Mutations in a minibinder designed against Actinomycetes pyridoxamine 5'-phosphate oxidase

Target sequence: MDTQQEGMQELRKILDKADIAILTTTNAQGQLVSRPLAVHGKDFDGDLWFFTEDPSPKADEIRANPQVNVSISTGKGYLSIAGTASLTRDQAKIDELWGPTVSAWFENGRDDPAVALIKVDADTAEYWSMDAPRVVSAIKMVKGLVTGSKPDSGKNEVIDL

Starting binder sequence: MIDELIDRFFPDFDERDRRVFRAMMEQADRKGEIDLRNDPEGTEDYAREKGAFVPYYFFGDRR

Predicted structure:
Amino acid sequence: MDTQQEGMQELRKILDKADIAILTTTNAQGQLVSRPLAVHGKDFDGDLWFFTEDPSPKADEIRANPQVNVSISTGKGYLSIAGTASLTRDQAKIDELWGPTVSAWFENGRDDPAVALIKVDADTAEYWSMDAPRVVSAIKMVKGLVTGSKPDSGKNEVIDL
Amino acid sequence: MIDELIDRFFPDFDERDRRVFRAMMEQADRKGEIDLRNDPEGTEDYAREKGAFVPYYFFGDRR
């Protein structure tokens, strides 16, 4: 198992425990603004998903500036993801992710025209793992380098884009 | 029991927040993450940790 696959496995461990992420967008005034949102990152493949209402302020902000950050804190560690966001109403993905809590929010069901998904295509991920035996590892992963480079896990090296 | 937690810890929840909170707590119980019947302390801790954010999870026009 190479270092890149090990880094992806550690990142997935953090994401598997994540219920809530902080999504940061840029508003019309150029300010970075954040809010907690329920995150869907199980079996992470480079994409993170959030249900949202559309239209909404955050949907408008993403359309105007798709650069976002997703921050996550869990019992397994911390994660910072820089990525590119977009809005979609892909019914197959909505059906896949639909569950009891989102159903309680959208009283009219998954066919409610306000139901949308935010897709965050991760460009860079950095995580700080507190896996046993309470060792902290910090790894930066860059999307393009997953195919051609191996970040050095657990040695606190950072590869910038 | 769930409504009692809401009345105690989140009296300002609107009807949507209450529905989302109930669904969240019931799902956690079904998954075994909490035990609504037999672990009142664990249930209370989970409710305080997760419930505070219910108004923000699926907000419409909020940030």

The site on the oxidase included a helical patch (P100, T101, A104, W105) and nonpolar strand residues (I20, P36, A38), along with charged D19, E53, K58 and E107. The 63-residue binder met it with helices 2 and 3 and its C-terminal loop. Structures and outcomes were computed rather than measured, each effect coming from a comparison of modelled interfaces. Every variant was made from, and compared with, the incumbent, the best binder so far.

The first mutation was I to L at position 6, a helix 1 residue without persistent target contact. Computed binding was essentially unchanged, and the starting design was kept. Leucine also stayed off the interface, which probably explains the tolerance.

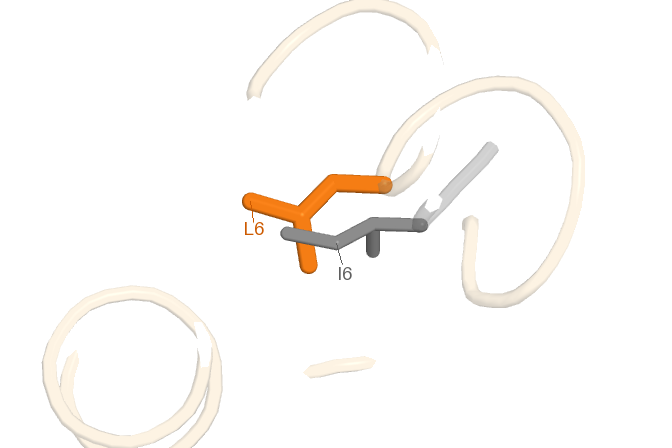
I to L at position 6, with no target residue near enough to draw; close-ups show old side chains gray, new ones orange and target residues blue. Here and below, any dashes link polar atoms that lie close in one sampled model; the description keeps to bonds found in a majority of the models.

In helix 2, A to L at position 23 enlarged a residue resting on target P100 and T101. Predicted affinity was lower, and the mutation was dropped. The binder could not be placed reliably, suggesting that leucine was too large for the space.

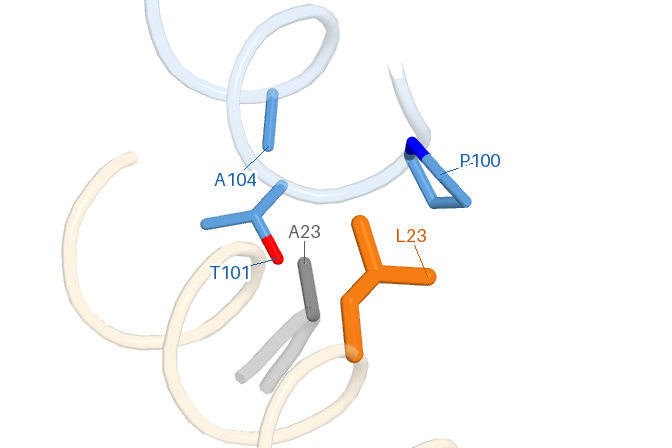
A to L at position 23, with target P100, T101 and A104.

K to R at position 50 was paired with Y to H at position 56. The lysine had formed a salt bridge with target D19, while the tyrosine grazed P36 and L37. The pair was computed to be neutral and was not retained. Arginine preserved the bridge and histidine lay against target P36, apparently serving much the same roles.

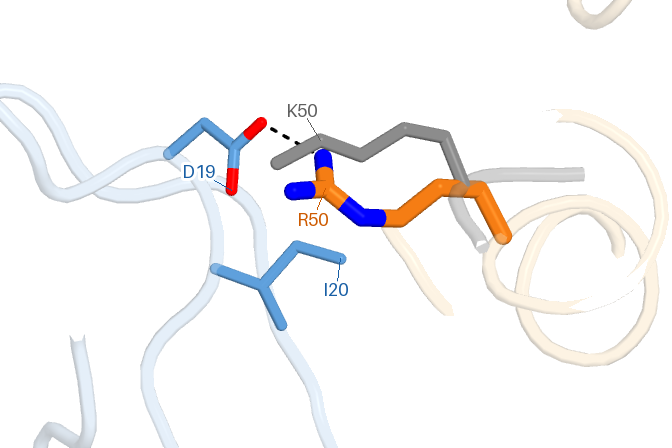
K to R at position 50, with target D19 and I20.

Y to L at position 57 and F to S at position 59 replaced aromatics touching target I20 and W105, respectively. Computed binding went up sharply, and this variant became the incumbent. Both contacts survived, while binder L57 added packing and a backbone-to-backbone hydrogen bond with target A38. Smaller side chains may have let the main chain settle closer, although neither mutation was tested alone.

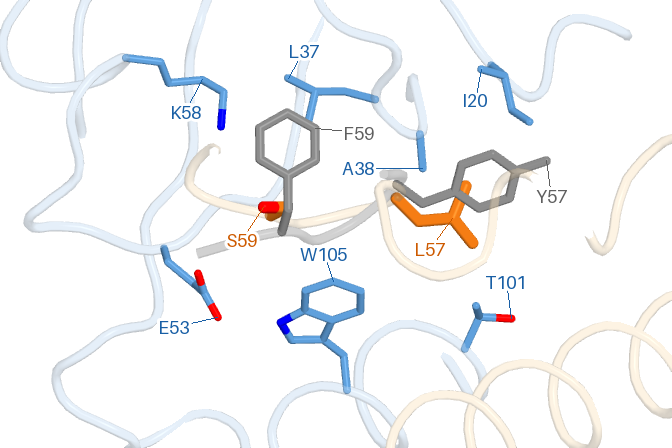
Y to L at position 57 and F to S at position 59, with target I20, A38, K58 and W105.

The next variant combined K to R at position 31, A to P at position 52 and F to A at position 53. Only the phenylalanine had consistently touched the target, at I20 and P36. The set was predicted to improve binding and was carried forward. Alanine kept both contacts, binder K50 reached target I20, and binder G60 gained a backbone hydrogen bond with target K58. Reduced bulk may again have helped the fit.

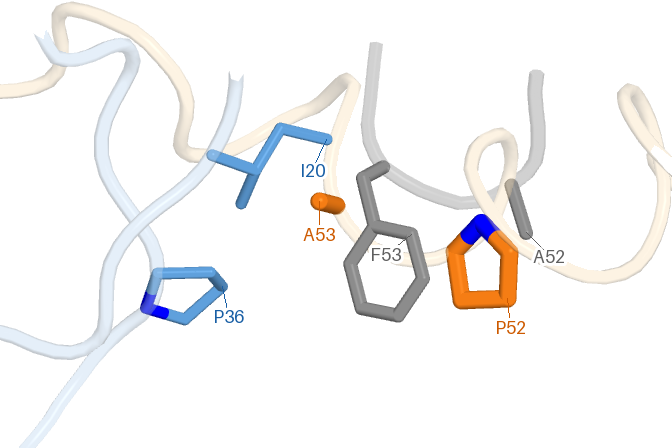
F to A at position 53 and A to P at position 52, with target I20 and P36.

Q to E at position 27, K to I at position 50 and A to F at position 53 altered residues contacting target T101, D19, I20 and P36. The variant was inferior by the score and was discarded. Packing on I20 and P36 persisted, but position 27 lost its hydrogen bond to T101 and position 50 its salt bridge to D19. A new bridge from binder R31 to D19 apparently did not compensate.

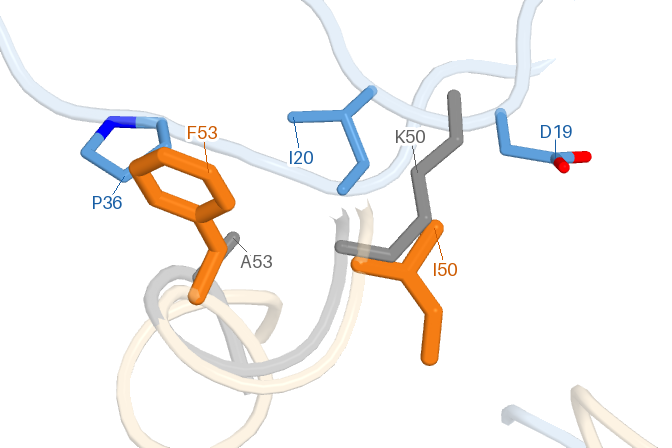
A to F at position 53 and K to I at position 50, with target D19, I20 and P36.

R to K at position 16, L to F at position 57 and R to H at position 62 came together. Previously, R16 had engaged target E53 and W105, L57 had covered I20 and A38, and R62 had brushed R35. Predicted affinity was far lower, so the incumbent stood. Phenylalanine retained leucine's contacts, but lysine lacked the salt bridge to E53, and binder G60 lost hydrogen bonds to target E53 and K58, suggesting a loosened loop.

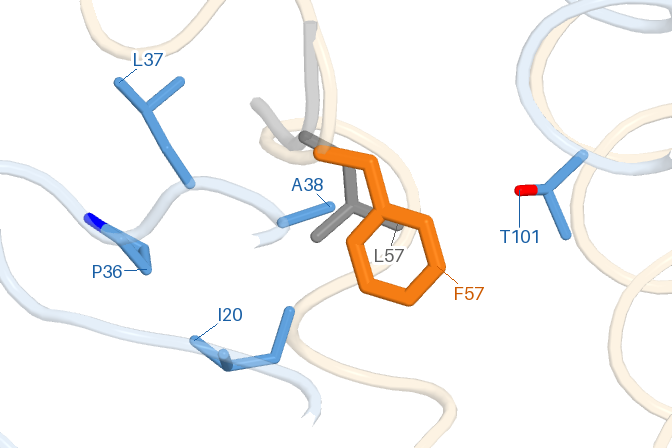
L to F at position 57, with target I20, P36, A38 and T101.

Another variant carried K to Y at position 50, Y to F at position 56 and F to L at position 58. Binder K50 had touched target D19 and I20, Y56 had touched P36, and F58 had sat among A38, F51, T101, V102 and W105. The combination was computed to be strongly unfavorable and was rejected. No dependable bound arrangement emerged; an underfilled hydrophobic pocket and removal of the lysine's charge were plausible causes.

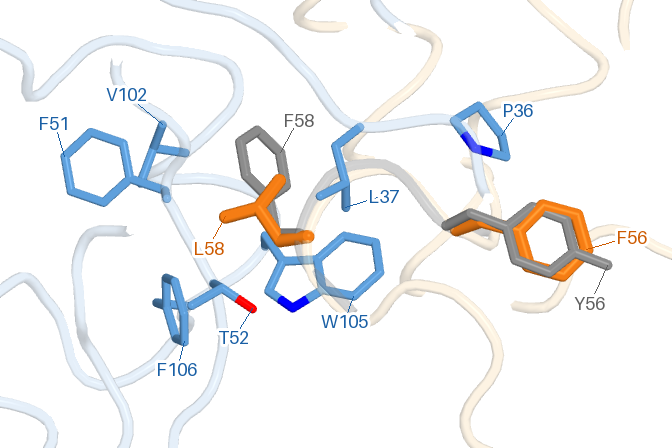
F to L at position 58 and Y to F at position 56, with target P36, F51, V102 and W105.

R to D at position 30, a residue skimming target P100, accompanied K to L at position 50 and L to V at position 57, which between them covered target D19, I20 and A38. Computed binding went down, and none was kept. Valine held A38 and reached W105 but left I20, while position 50 lost its salt bridge and binder G60 its hydrogen bonds. Any of these losses could have contributed.

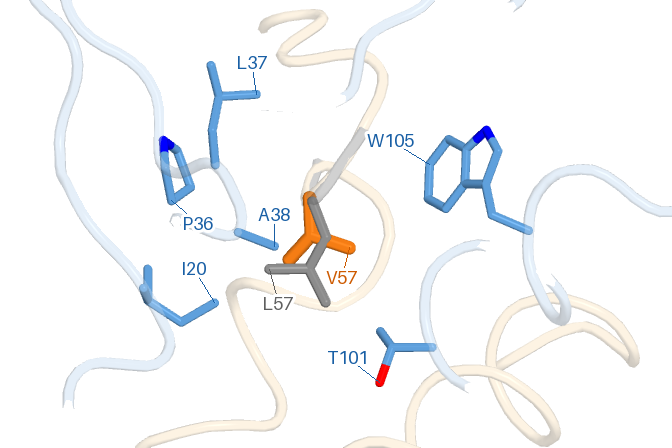
L to V at position 57, with target I20, A38 and W105.

A to V at position 23 changed a residue that now only lightly touched target P100, T101 and A104. Predicted affinity was higher, giving a new incumbent. Valine packed against all three, although binder Q27 lost its hydrogen bond to T101. Valine probably filled a shallow space that had been too tight for leucine in the starting design.

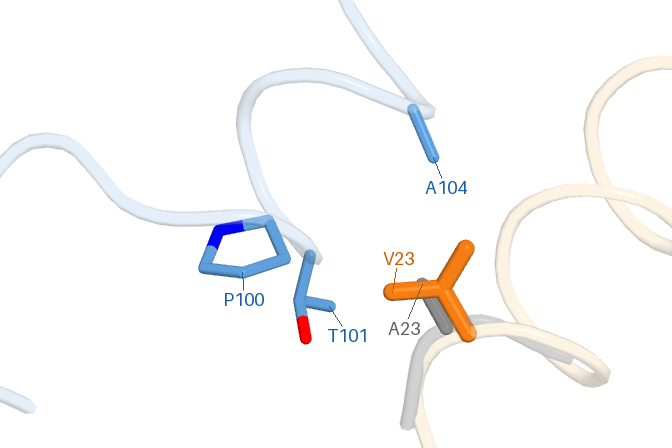
A to V at position 23, with target P100, T101 and A104.

Y to K at position 46 and L to S at position 57 affected a marginal contact with target D19 and the packing on I20 and A38. The pair was predicted to impair binding severely and was dropped. The binder's placement became uncertain, possibly because small, polar serine could not cover the nonpolar strand surface.

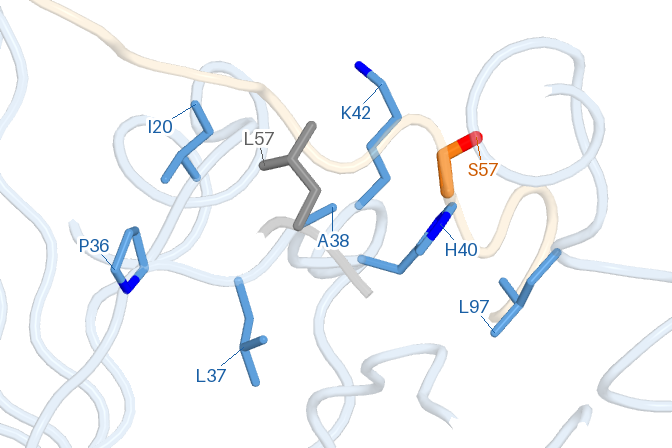
L to S at position 57, overlaid on the earlier design's pose, with target I20, P36, L37 and A38.

L to P at position 57 and F to L at position 58 replaced the residues on target I20 and A38 and in the F51 pocket. This variant was far inferior by the score and was set aside. It had no reliable pose. Proline lacks a backbone NH and restricts the main chain, so it may have disrupted bonding to A38, while leucine offered the pocket less surface.

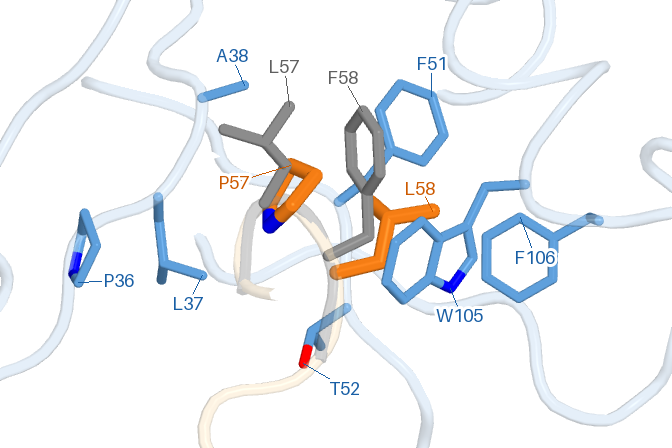
L to P at position 57 and F to L at position 58, with target A38, F51 and W105.

D to F at position 61 replaced a loop residue lying on target P57, near the similarly charged E53. Computed binding went down steeply, and aspartate stayed. Despite removal of a possible repulsion, the complex could not be modelled confidently. The contacts did not explain this, though the ring may have crowded the loop.

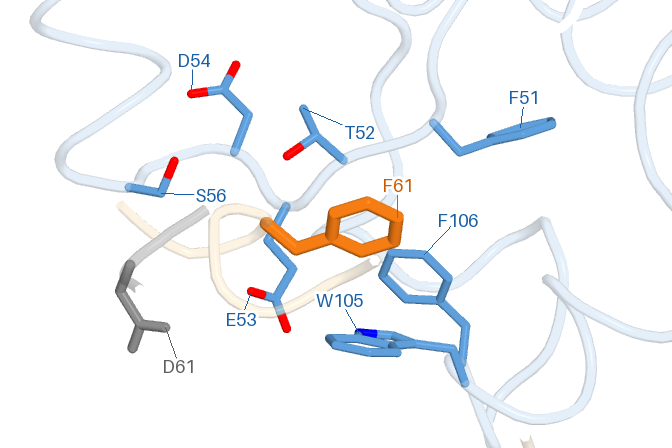
D to F at position 61, overlaid on the earlier design's pose, with target E53, S56 and W105.

R to E at position 19 reversed the charge of a residue bonded to target E107 and the A104 backbone, while F to W at position 58 enlarged the occupant of the F51 pocket. Predicted affinity was much lower, and neither was adopted. Tryptophan kept the pocket packing and added target F106, but glutamate lost both polar bonds. Repulsion from E107 or crowding in the pocket could have been responsible.

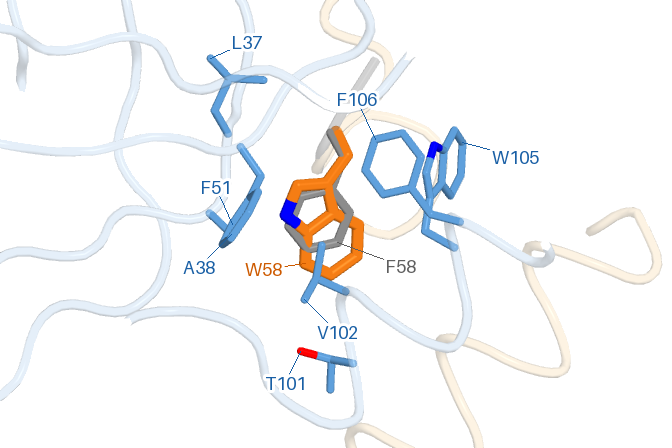
F to W at position 58, with target F51, V102, W105 and F106.

S to Q at position 59 came with R to Y at position 63. Serine had contacted target T52 and W105; arginine had formed a salt bridge with target E61, despite nearby R35 and K58. The mutations were computed to be unfavorable and were not kept. Glutamine's backbone bonded to K58 instead, and tyrosine made no lasting contact, suggesting a less securely held tail.

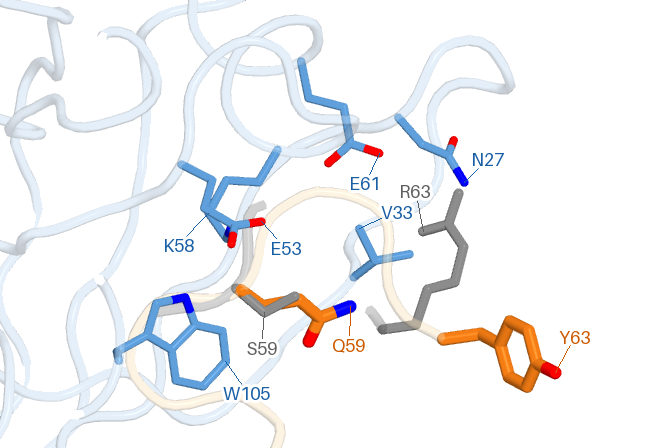
S to Q at position 59 and R to Y at position 63, with target K58, E61 and W105.

V to A at position 23 and A to F at position 53 restored starting residues opposite target P100, T101 and A104, and I20 and P36, respectively. Computed binding went down, leaving the incumbent in place. Alanine reached only P100 and phenylalanine gained no partners, consistent with the earlier results at both positions.

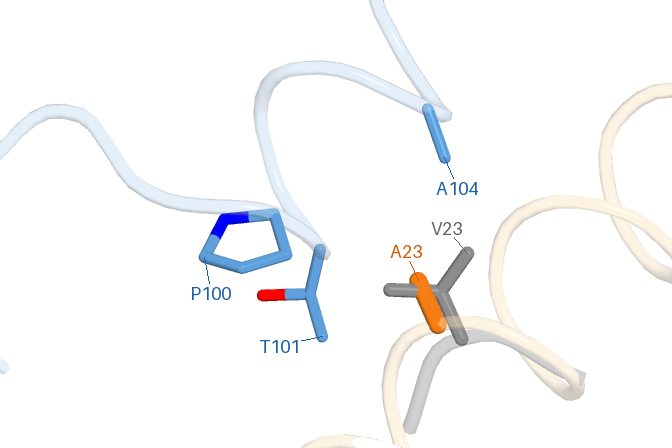
V to A at position 23, with target P100, T101 and A104.

Y to F at position 56 and L to Y at position 57 altered residues on target P36, I20 and A38. The variant was predicted to impair binding and was discarded. The new tyrosine additionally reached target T101 and W105, but binder K50 came off I20 and binder A53 off P36. Its bulk may have displaced helix 3.

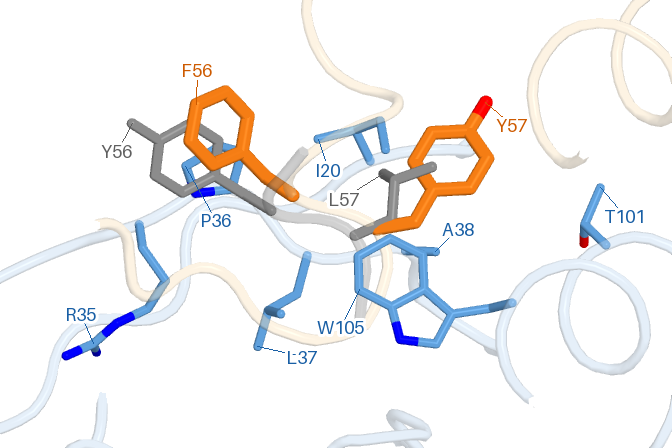
L to Y at position 57 and Y to F at position 56, with target I20, P36, A38 and W105.

D to E at position 17 lengthened a residue with no stable target contact. Predicted affinity was lower, so aspartate remained. Glutamate merely grazed target W105, while binder F58 and S59 lost backbone hydrogen bonds to target T52, suggesting an indirect disturbance of the loop.

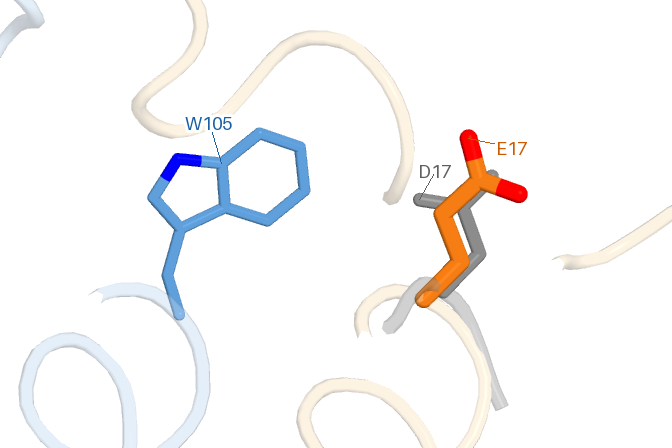
D to E at position 17, with target W105.

V to Q at position 20 and F to Y at position 58 added polar groups to residues packed on target A104 and W105 and in the F51 pocket. The pair was inferior by the score and was rejected. Both side chains formed new hydrogen bonds, but position 20 left A104 and position 58 lost its backbone bonds to target T52 and E53. The new bonds may not have repaid these losses and the cost of burying polar groups.

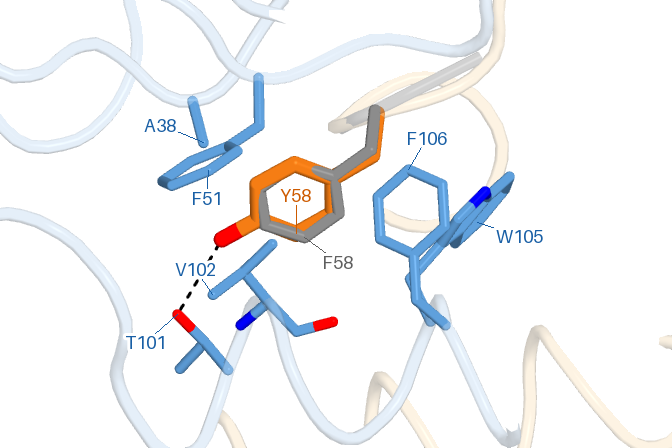
F to Y at position 58, with target F51, T101, V102 and W105.

The best design overall carried V23, R31, P52, A53, L57 and S59. Its interface was modelled confidently, and its predicted affinity was far higher than that of the starting binder.

Final binder sequence: MIDELIDRFFPDFDERDRRVFRVMMEQADRRGEIDLRNDPEGTEDYAREKGPAVPYLFSGDRR

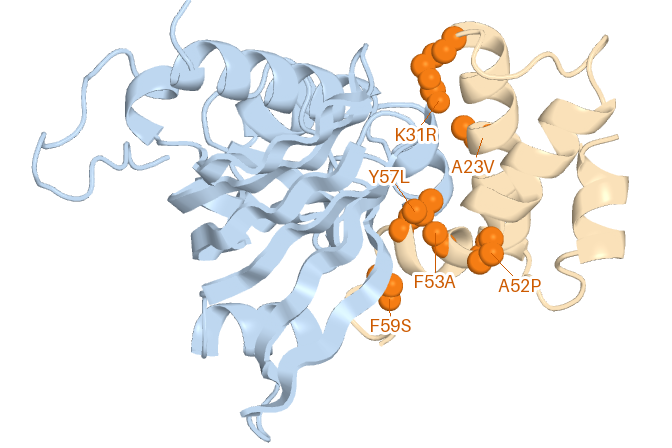
The final complex, with the target pale blue, the binder pale orange and side chains differing from the start as orange spheres.

The predictions favored closely fitted nonpolar side chains on the binder: phenylalanine at 58 in the pocket around target F51 and W105, leucine at 57 over target I20 and A38, alanine at 53, and valines at 20 and 23 against the helical patch. Of these preferences, only valine at 23 was isolated by a single mutation. They also favored positive residues at binder positions 19 and 50, facing target E107 and D19, and a loop retaining S59 and D61, with its backbone bonded to target T52, E53 and K58. Changes to avoid, as computed, were leucine at 23, glutamate at 17 and phenylalanine at 61; combined mutations also argued against replacing binder L57 or F58, even with residues that made more contacts.